An aspartate in a loop of the target, a DUF2442 domain-containing protein from Eggerthellaceae, sits ringed by serine, tyrosine and arginine side chains of an 86-residue minibinder. Nearby, the binder's first strand pairs with a methionine-bearing strand of the target. All structures and binding outcomes here are computed predictions, and none comes from an experiment.

Target sequence: MWYPVLDEERGMVMNKSQPDLVEVVAEGGCLLLLEFETGELRRLDVSSFLKRGGAYERLRDDEYLKLVRIIDGGMALGWPDGQEVYPEALFAMSERVR

Starting binder, the current lead until a variant displaces it: MVELTIRLKKGVYSIYVRDDEGNAVYARLEEEQFRRLYSHLKAGRYGEALAILRRYARHPGDPSQPLPSEEAIRAFRRFVERFLAQ

Folding the sequences together gives this model.
Amino acid sequence: MWYPVLDEERGMVMNKSQPDLVEVVAEGGCLLLLEFETGELRRLDVSSFLKRGGAYERLRDDEYLKLVRIIDGGMALGWPDGQEVYPEALFAMSERVR
Amino acid sequence: MVELTIRLKKGVYSIYVRDDEGNAVYARLEEEQFRRLYSHLKAGRYGEALAILRRYARHPGDPSQPLPSEEAIRAFRRFVERFLAQ
């Protein structure tokens, strides 16, 4: 009857400067609308990631782009075939919507 | 300021270390990899600790970023010790 250890989640932060993501919506055309825990909205254009080649070419497909998920507790974005957008890119490559 | 994050979910450690100059590593480690990382941190083998973080870094495409400073990795050691003590 003991299962608590297998499902435990723990975390710790120090001097965290970037809020966590809470929502992502694929708008098509390599565009993602991002909502952060502060309520800030930003739009991220991942078309430059297509130049990385390989698996990243799939982000051109709007049906695949829609499969984006928030991962690592709000620190990053990921897709089923392993494409990721890492923390620094979320702000550096996005523009505030409001 | 040195920015540090560690999150554990379903046996996977997500780790972010960013030094004062903005050099950062974002890595995802399974339990064995995290144990090896901590073994190096405890021993003061910071080059090996950084090598583990770089090996498992999640910078797909071109992760040609400089690694965090030794000062940041020493701060990360203390941070990990606090995380494990809770």
């Amino acid at each position: 009857m003991w299962y608590p250890v297998l499902d435990e989640e723990r975390g710790m932060v120090m001097n965290k400067s970037q809020p966590d993501l809470v929502e992502v919506v694929a708008e098509g055309g390599c565009l993602l609308l991002l909502e952060f825990e502060t309520g800030e909205l930003r739009r991220l254009d991942v078309s430059s990631f297509l130049k990385r080649g390989g698996a990243y070419e799939r982000l051109r497909d709007d049906e695949y782009l829609k499969l984006v998920r928030i991962i690592d507790g709000g620190m990053a974005l990921g897709w089923p075939d392993g494409q990721e957008v890492y923390p620094e890119a979320l702000f550096a490559m996005s523009e505030r919507v409001r | 300021m040195v920015e540090l994050t560690i999150r554990l979910k379903k046996g996977v450690y997500s780790i972010y270390v960013r030094d004062d100059e903005g050099n950062a590593v974002y890595a995802r480690l399974e339990e064995e990899q995290f144990r090896r990382l901590y073994s190096h941190l405890k021993a003061g083998r910071y080059g090996e600790a950084l090598a583990i973080l770089r090996r498992y870094a999640r910078h797909p495409g071109d992760p040609s970023q400089p690694l965090p400073s030794e000062e940041a990795i020493r701060a990360f050691r203390r941070f990990v010790e606090r995380f494990l003590a809770q």

Q: Binder M1 touches target N15, S14 hydrogen-bonds to that aspartate, D72, and F79 rests on target M12, V13 and M14. What is the predicted consequence of M1Q, S14Y and F79W?

A: Reduced binding. No reliable binding arrangement emerges. The larger rings may crowd the interface, but no single change can be blamed.

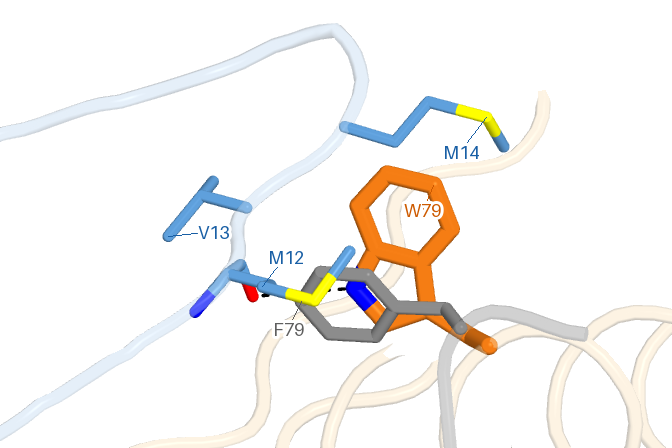
F79W beside target M12, V13 and M14, with the old side chain gray, the new one orange and target residues blue. Here and below, any dashes link polar atoms that lie close in one sampled model; the text follows the consensus of the predictions, so the two can differ.

Q: T5, in the binder's first strand, touches target V13 and M75, while V17, in its second, makes no lasting contact. How is predicted binding affected by T5V and V17L?

A: Positively, and this variant becomes the current lead. V5 adds contact with target K16, while L17 stays off the interface. Trading a hydroxyl for a methyl may suit the largely nonpolar patch under position 5, though L17 could contribute indirectly.

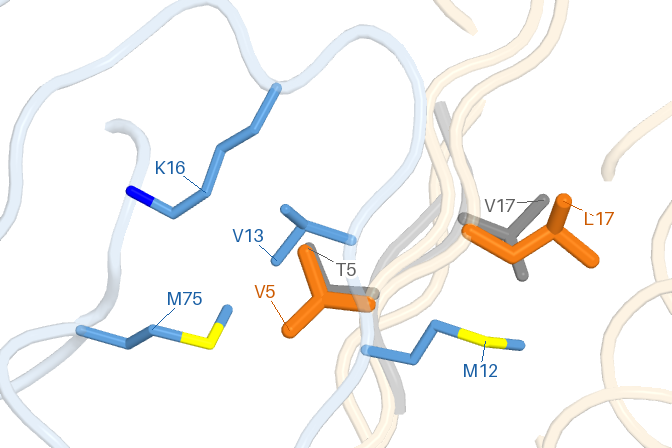
T5V and V17L, with target V13, K16 and M75.

Q: Binder R7 pairs with target D20 and hydrogen-bonds to the backbone of D72 and G73. Binder Y26 contacts target D72, M75, A76 and P87, and R58 pairs with target E84. Is the R7L, Y26G, R58S variant predicted to bind more strongly?

A: No, it appears to bind far more weakly and cannot be placed with confidence. Removing the arginines and the ring together probably strips too much support from the acidic surface.

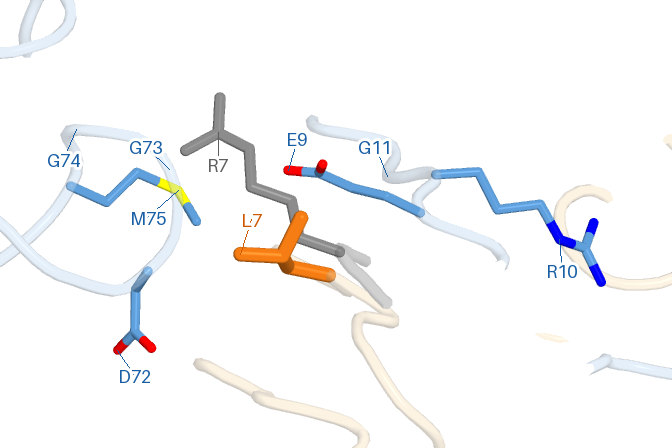
R7L near target D72, G73 and M75.

Q: Binder V2 and L4 make backbone hydrogen bonds to target N15 and M14, and Y26 hydrogen-bonds to target D72. Evaluate V2S, L4V and Y26R: better, worse or equivalent?

A: A far worse binder by prediction, with no dependable pose. Backbone bonds need no particular side chain, so losing the tyrosine is a plausible, unproven cause.

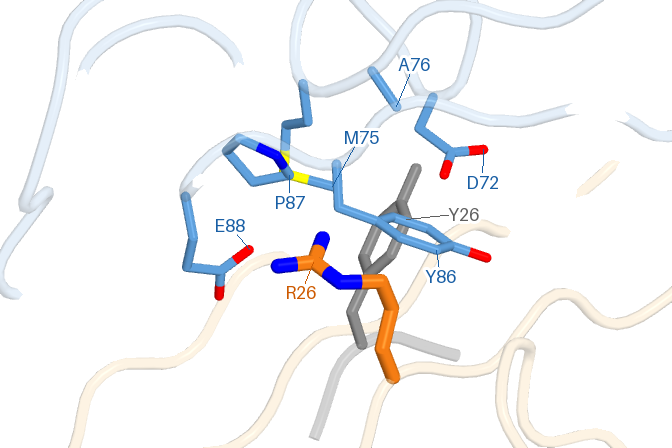
Y26R among target D72, M75, A76 and P87.

Q: Binder V5 lies against target V13, K16 and M75, and loop residue P60 grazes target R52 and Y86. Would you keep V5S with P60E?

A: Drop it; predicted binding suffers badly. E60 gains a salt bridge to target R52 and packing nearby, but S5 retains only M75, and binder Y16 loses target E88. Serine may be too small to cover its patch.

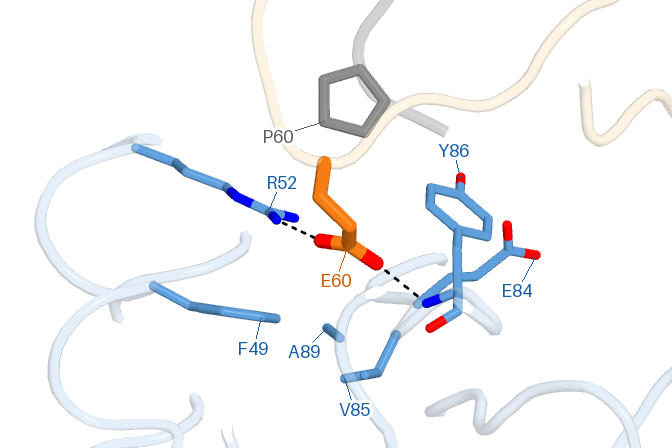
P60E beside target F49, R52, Y86 and A89.

Q: Binder E3 hydrogen-bonds to target S17, while F79 and R82, in the third helix, lean on target M12. What do E3L, F79L and R82Q do to binding?

A: Predicted binding falls sharply, and the pose becomes uncertain. Leucine offers neither glutamate's hydrogen bonding nor phenylalanine's broad face, and either loss could matter.

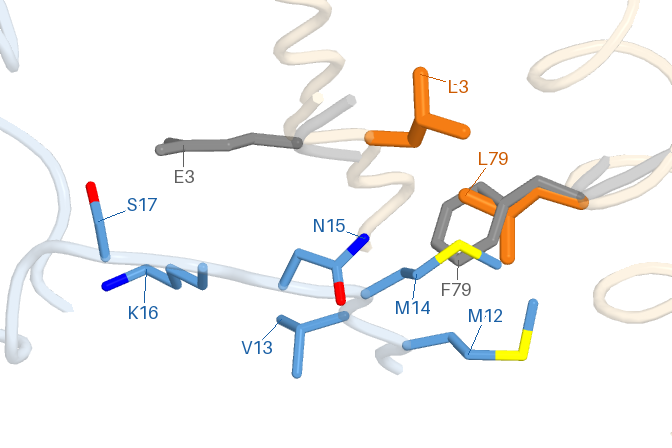
E3L and F79L laid onto the earlier design's pose, along target M12 to S17.

Q: Binder V5 touches target V13, K16 and M75, H59 sits on target Y86, and P60 brushes target R52 and Y86. How is predicted binding affected by V5I, H59F and P60A?

A: Negatively. I5 keeps the same partners and A60 gains a backbone hydrogen bond to target R52, but F59 scarcely reaches Y86. Binder E3 and R7 also lose some packing, perhaps because the first strand shifts.

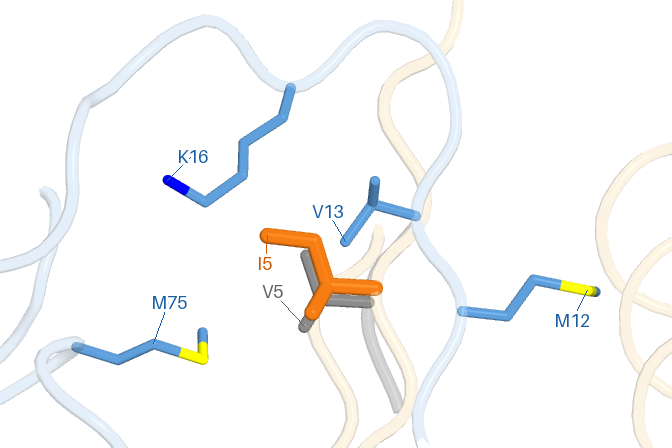
V5I against target V13, K16 and M75.

Q: Binder I6 pairs its backbone with target M12, K9 forms a salt bridge with target E9, and A24 hardly reaches target E88. Is the I6L, K9I, A24S variant predicted to bind more strongly?

A: Yes, it appears to, and it becomes the current lead. L6 keeps the backbone pairing, I9 trades the salt bridge for packing on target D72, and S24 hydrogen-bonds to target E88. The new hydroxyl and packing may together outweigh the lost charge pair.

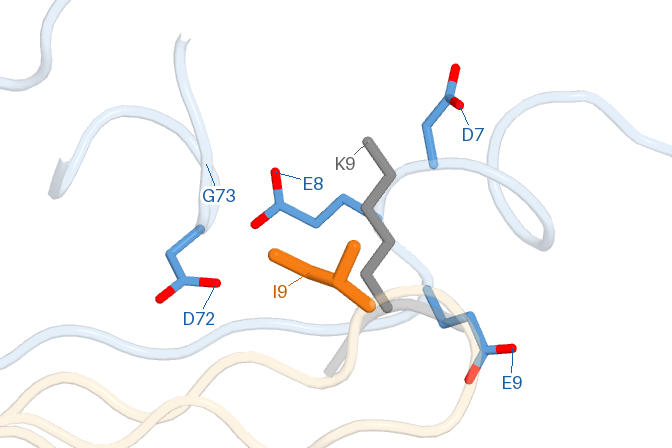
K9I near target E8, E9 and D72.

Q: Binder A57 has no stable contact, H59 touches target Y86 and hydrogen-bonds to its backbone, and R82 lies on target M12. Evaluate A57S, H59K and R82A: better, worse or equivalent?

A: A better binder by prediction, and all three changes carry forward. K59 still touches target Y86 without the hydrogen bond, A82 still meets M12, and S57 stays clear. Binder R7 gains packing on target E8, but the contacts do not clearly explain the improvement.

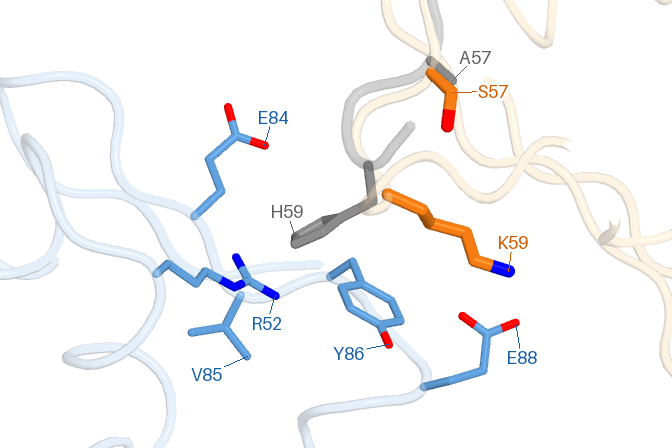
H59K and A57S, with target R52, E84 and Y86.

Q: R28, in the binder's third strand, forms salt bridges with target D72 and E84, and A82 touches target M12. Would you keep R28E with A82G?

A: Drop it; predicted binding suffers greatly, and no trustworthy pose remains. The target's acids probably repel glutamate, and glycine may loosen the helix.

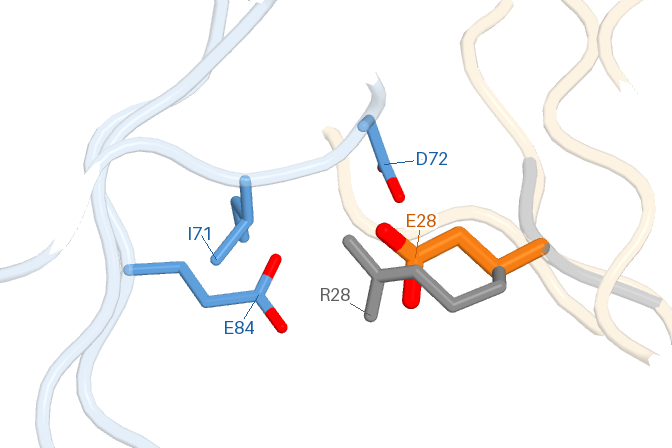
R28E laid onto the earlier design's pose, near target I71, D72 and E84.

Q: Binder E3 hydrogen-bonds to target S17, L4 pairs with target M14, and A82 meets target M12. What is the predicted consequence of E3Q, L4V and A82W?

A: Reduced binding. Each new residue keeps its predecessor's contacts, so the cause is unclear. Binder Y26 loses target M75 and F83 loses target G11, which suggests a subtly altered fit.

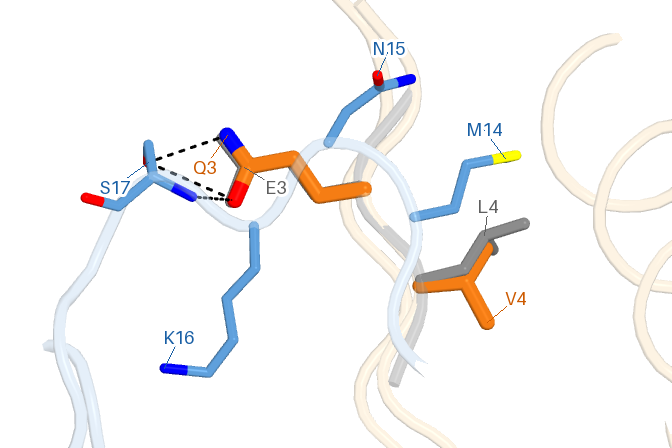
E3Q and L4V along target M14 to S17.

Q: Binder R7 bridges to target E8 and D20 and bonds to the backbone of D72 and G73. Binder K59 touches target Y86, and R78 has no steady partner. How is predicted binding affected by R7K, K59H and R78A?

A: Very negatively. H59 still touches target Y86 and A78 stays clear, but K7, while keeping target D20 and G73, loses E8 and D72. Charge alone seems insufficient here, since arginine's branched tip can reach more partners than lysine's amine.

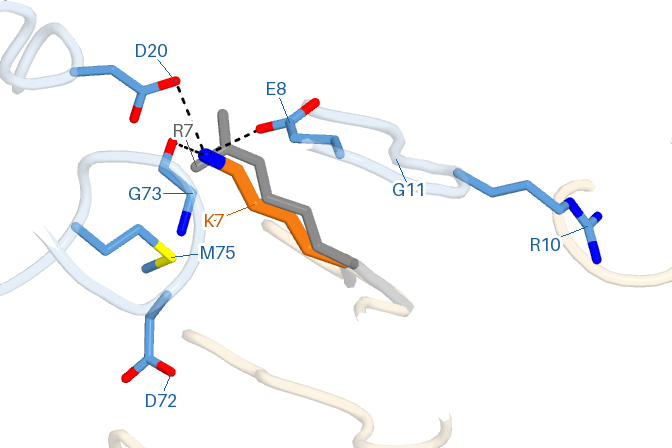
R7K among target E8, D20, D72 and G73.

Q: Binder F79 covers target M12 to M14, and F83 covers target R10 to M12. Is the F79M, F83E variant predicted to bind more strongly?

A: No, it appears to bind far more weakly. E83 gains a salt bridge to target R10 but loses G11, and M79 loses target M14. The charge pair apparently cannot replace aromatic cover over this strand.

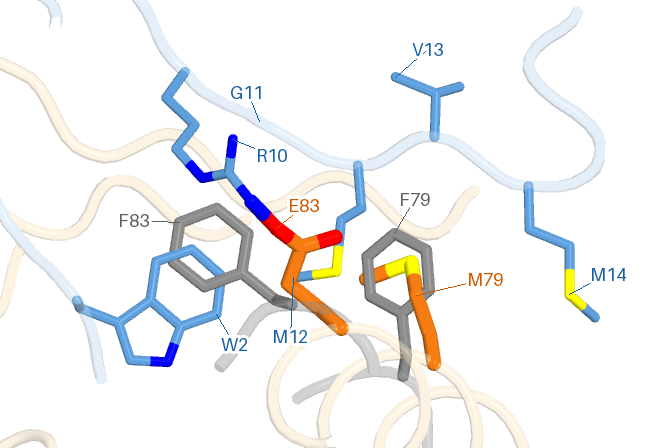
F83E and F79M beside target R10 to M14.

Q: Binder E3 touches target N15 and hydrogen-bonds to S17, while the binder's terminal Q86 rests on target M12. Evaluate E3L with Q86E: better, worse or equivalent?

A: A far worse binder by prediction. E86 pairs with target R10 in place of touching M12, and L3 only skims the surface. Both variants containing E3L fare badly, suggesting that position 3 needs a polar group, though neither isolates it.

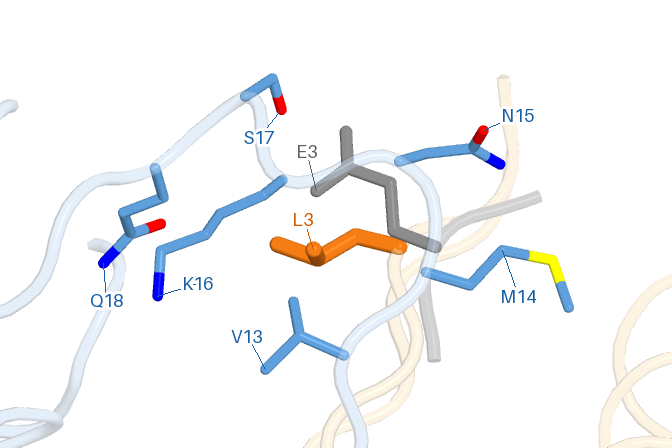
E3L near target N15, K16, S17 and Q18.

Q: Binder loop residue K10 forms a salt bridge with target D7, as R28 does with target D72 and E84. Would you keep K10E with R28N?

A: Drop it; predicted binding suffers. E10 merely touches target L6, and N28 hydrogen-bonds to target D72 without reaching E84. Losing positive charge opposite these acids is the likely cost.

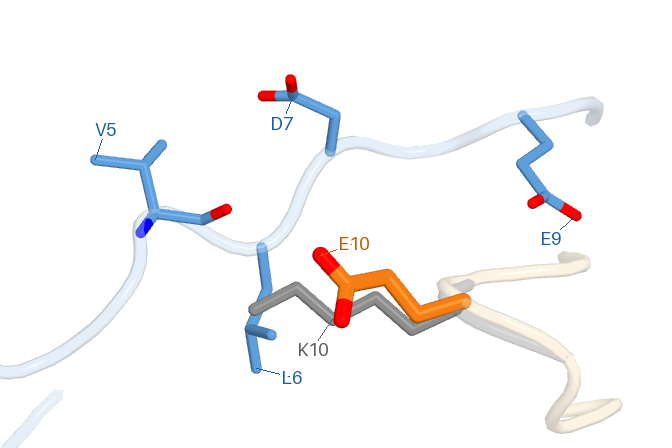
K10E near target L6, D7 and E9.

Q: Binder V5 contacts target V13, K16 and M75, while Y16 touches target M75 and hydrogen-bonds to E88. What do V5D and Y16L do to binding?

A: Predicted binding is essentially unaltered, and the current lead stays. D5 keeps target V13 and M75 and forms a salt bridge with K16, while L16 holds M75 but loses E88. The gain and loss may cancel.

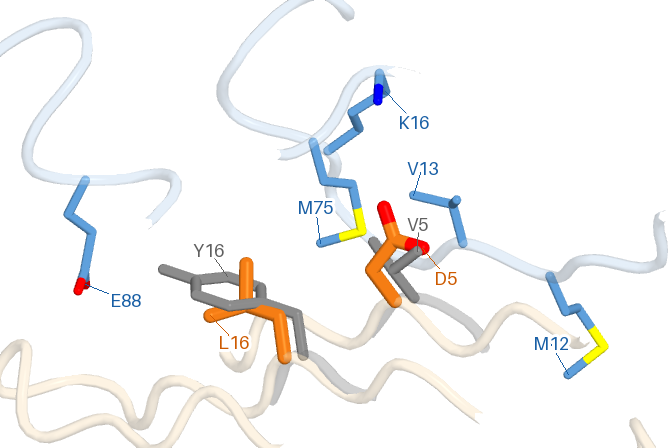
V5D and Y16L, with target V13, K16, M75 and E88.

Q: Binder E3 bonds to target S17, V5 sits on target V13, K16 and M75, and R28 pairs with target D72 and E84. How is predicted binding affected by E3D, V5I and R28M?

A: Very negatively. D3 still bonds to target S17 and I5 keeps its partners, but M28 only rests against D72. The missing salt bridges are a likely cause, as every variant replacing R28 falls behind, though always alongside other changes.

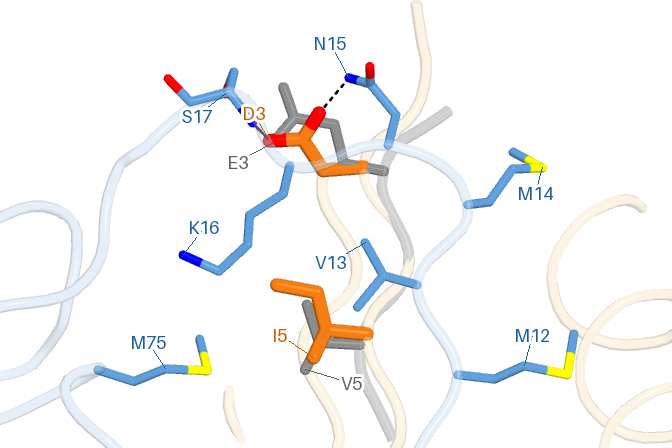
V5I and E3D, with target V13, N15, K16, S17 and M75.

The best design overall carries T5V, I6L, K9I, V17L, A24S, A57S, H59K and R82A. It is predicted to bind far better than the start, with a confidently modelled interface.

Final sequence: MVELVLRLIKGVYSIYLRDDEGNSVYARLEEEQFRRLYSHLKAGRYGEALAILRRYSRKPGDPSQPLPSEEAIRAFRRFVEAFLAQ

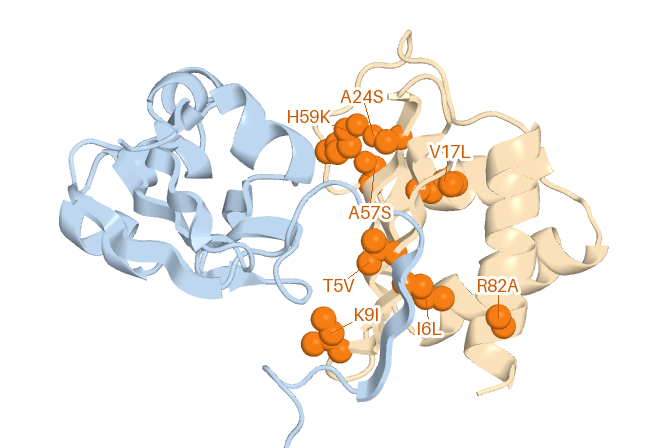
The final complex, with the target pale blue, the binder pale orange and side chains that differ from the start as orange spheres.

The predictions favor a binder whose first strand pairs, through the backbone of positions 4, 6 and 8, with the target strand from E9 to M14. Position 3 suits a hydrogen-bonding glutamate facing target S17, and position 5 suits valine against target V13, K16 and M75, with aspartate apparently tolerated. Phenylalanines at binder positions 79 and 83 cover the target strand around M12, while alanine suffices at 82.

Opposite the target's acids, the predictions favor binder arginines at 7 and 28 and lysine at 10, with binder Y26 bonding to target D72 and S24 to target E88. They disfavor removing or reversing those positive charges, giving up the rings at 26, 79 and 83, and trading packing for a salt bridge at the rim. Because the changes come in groups, each preference at a single position remains an inference.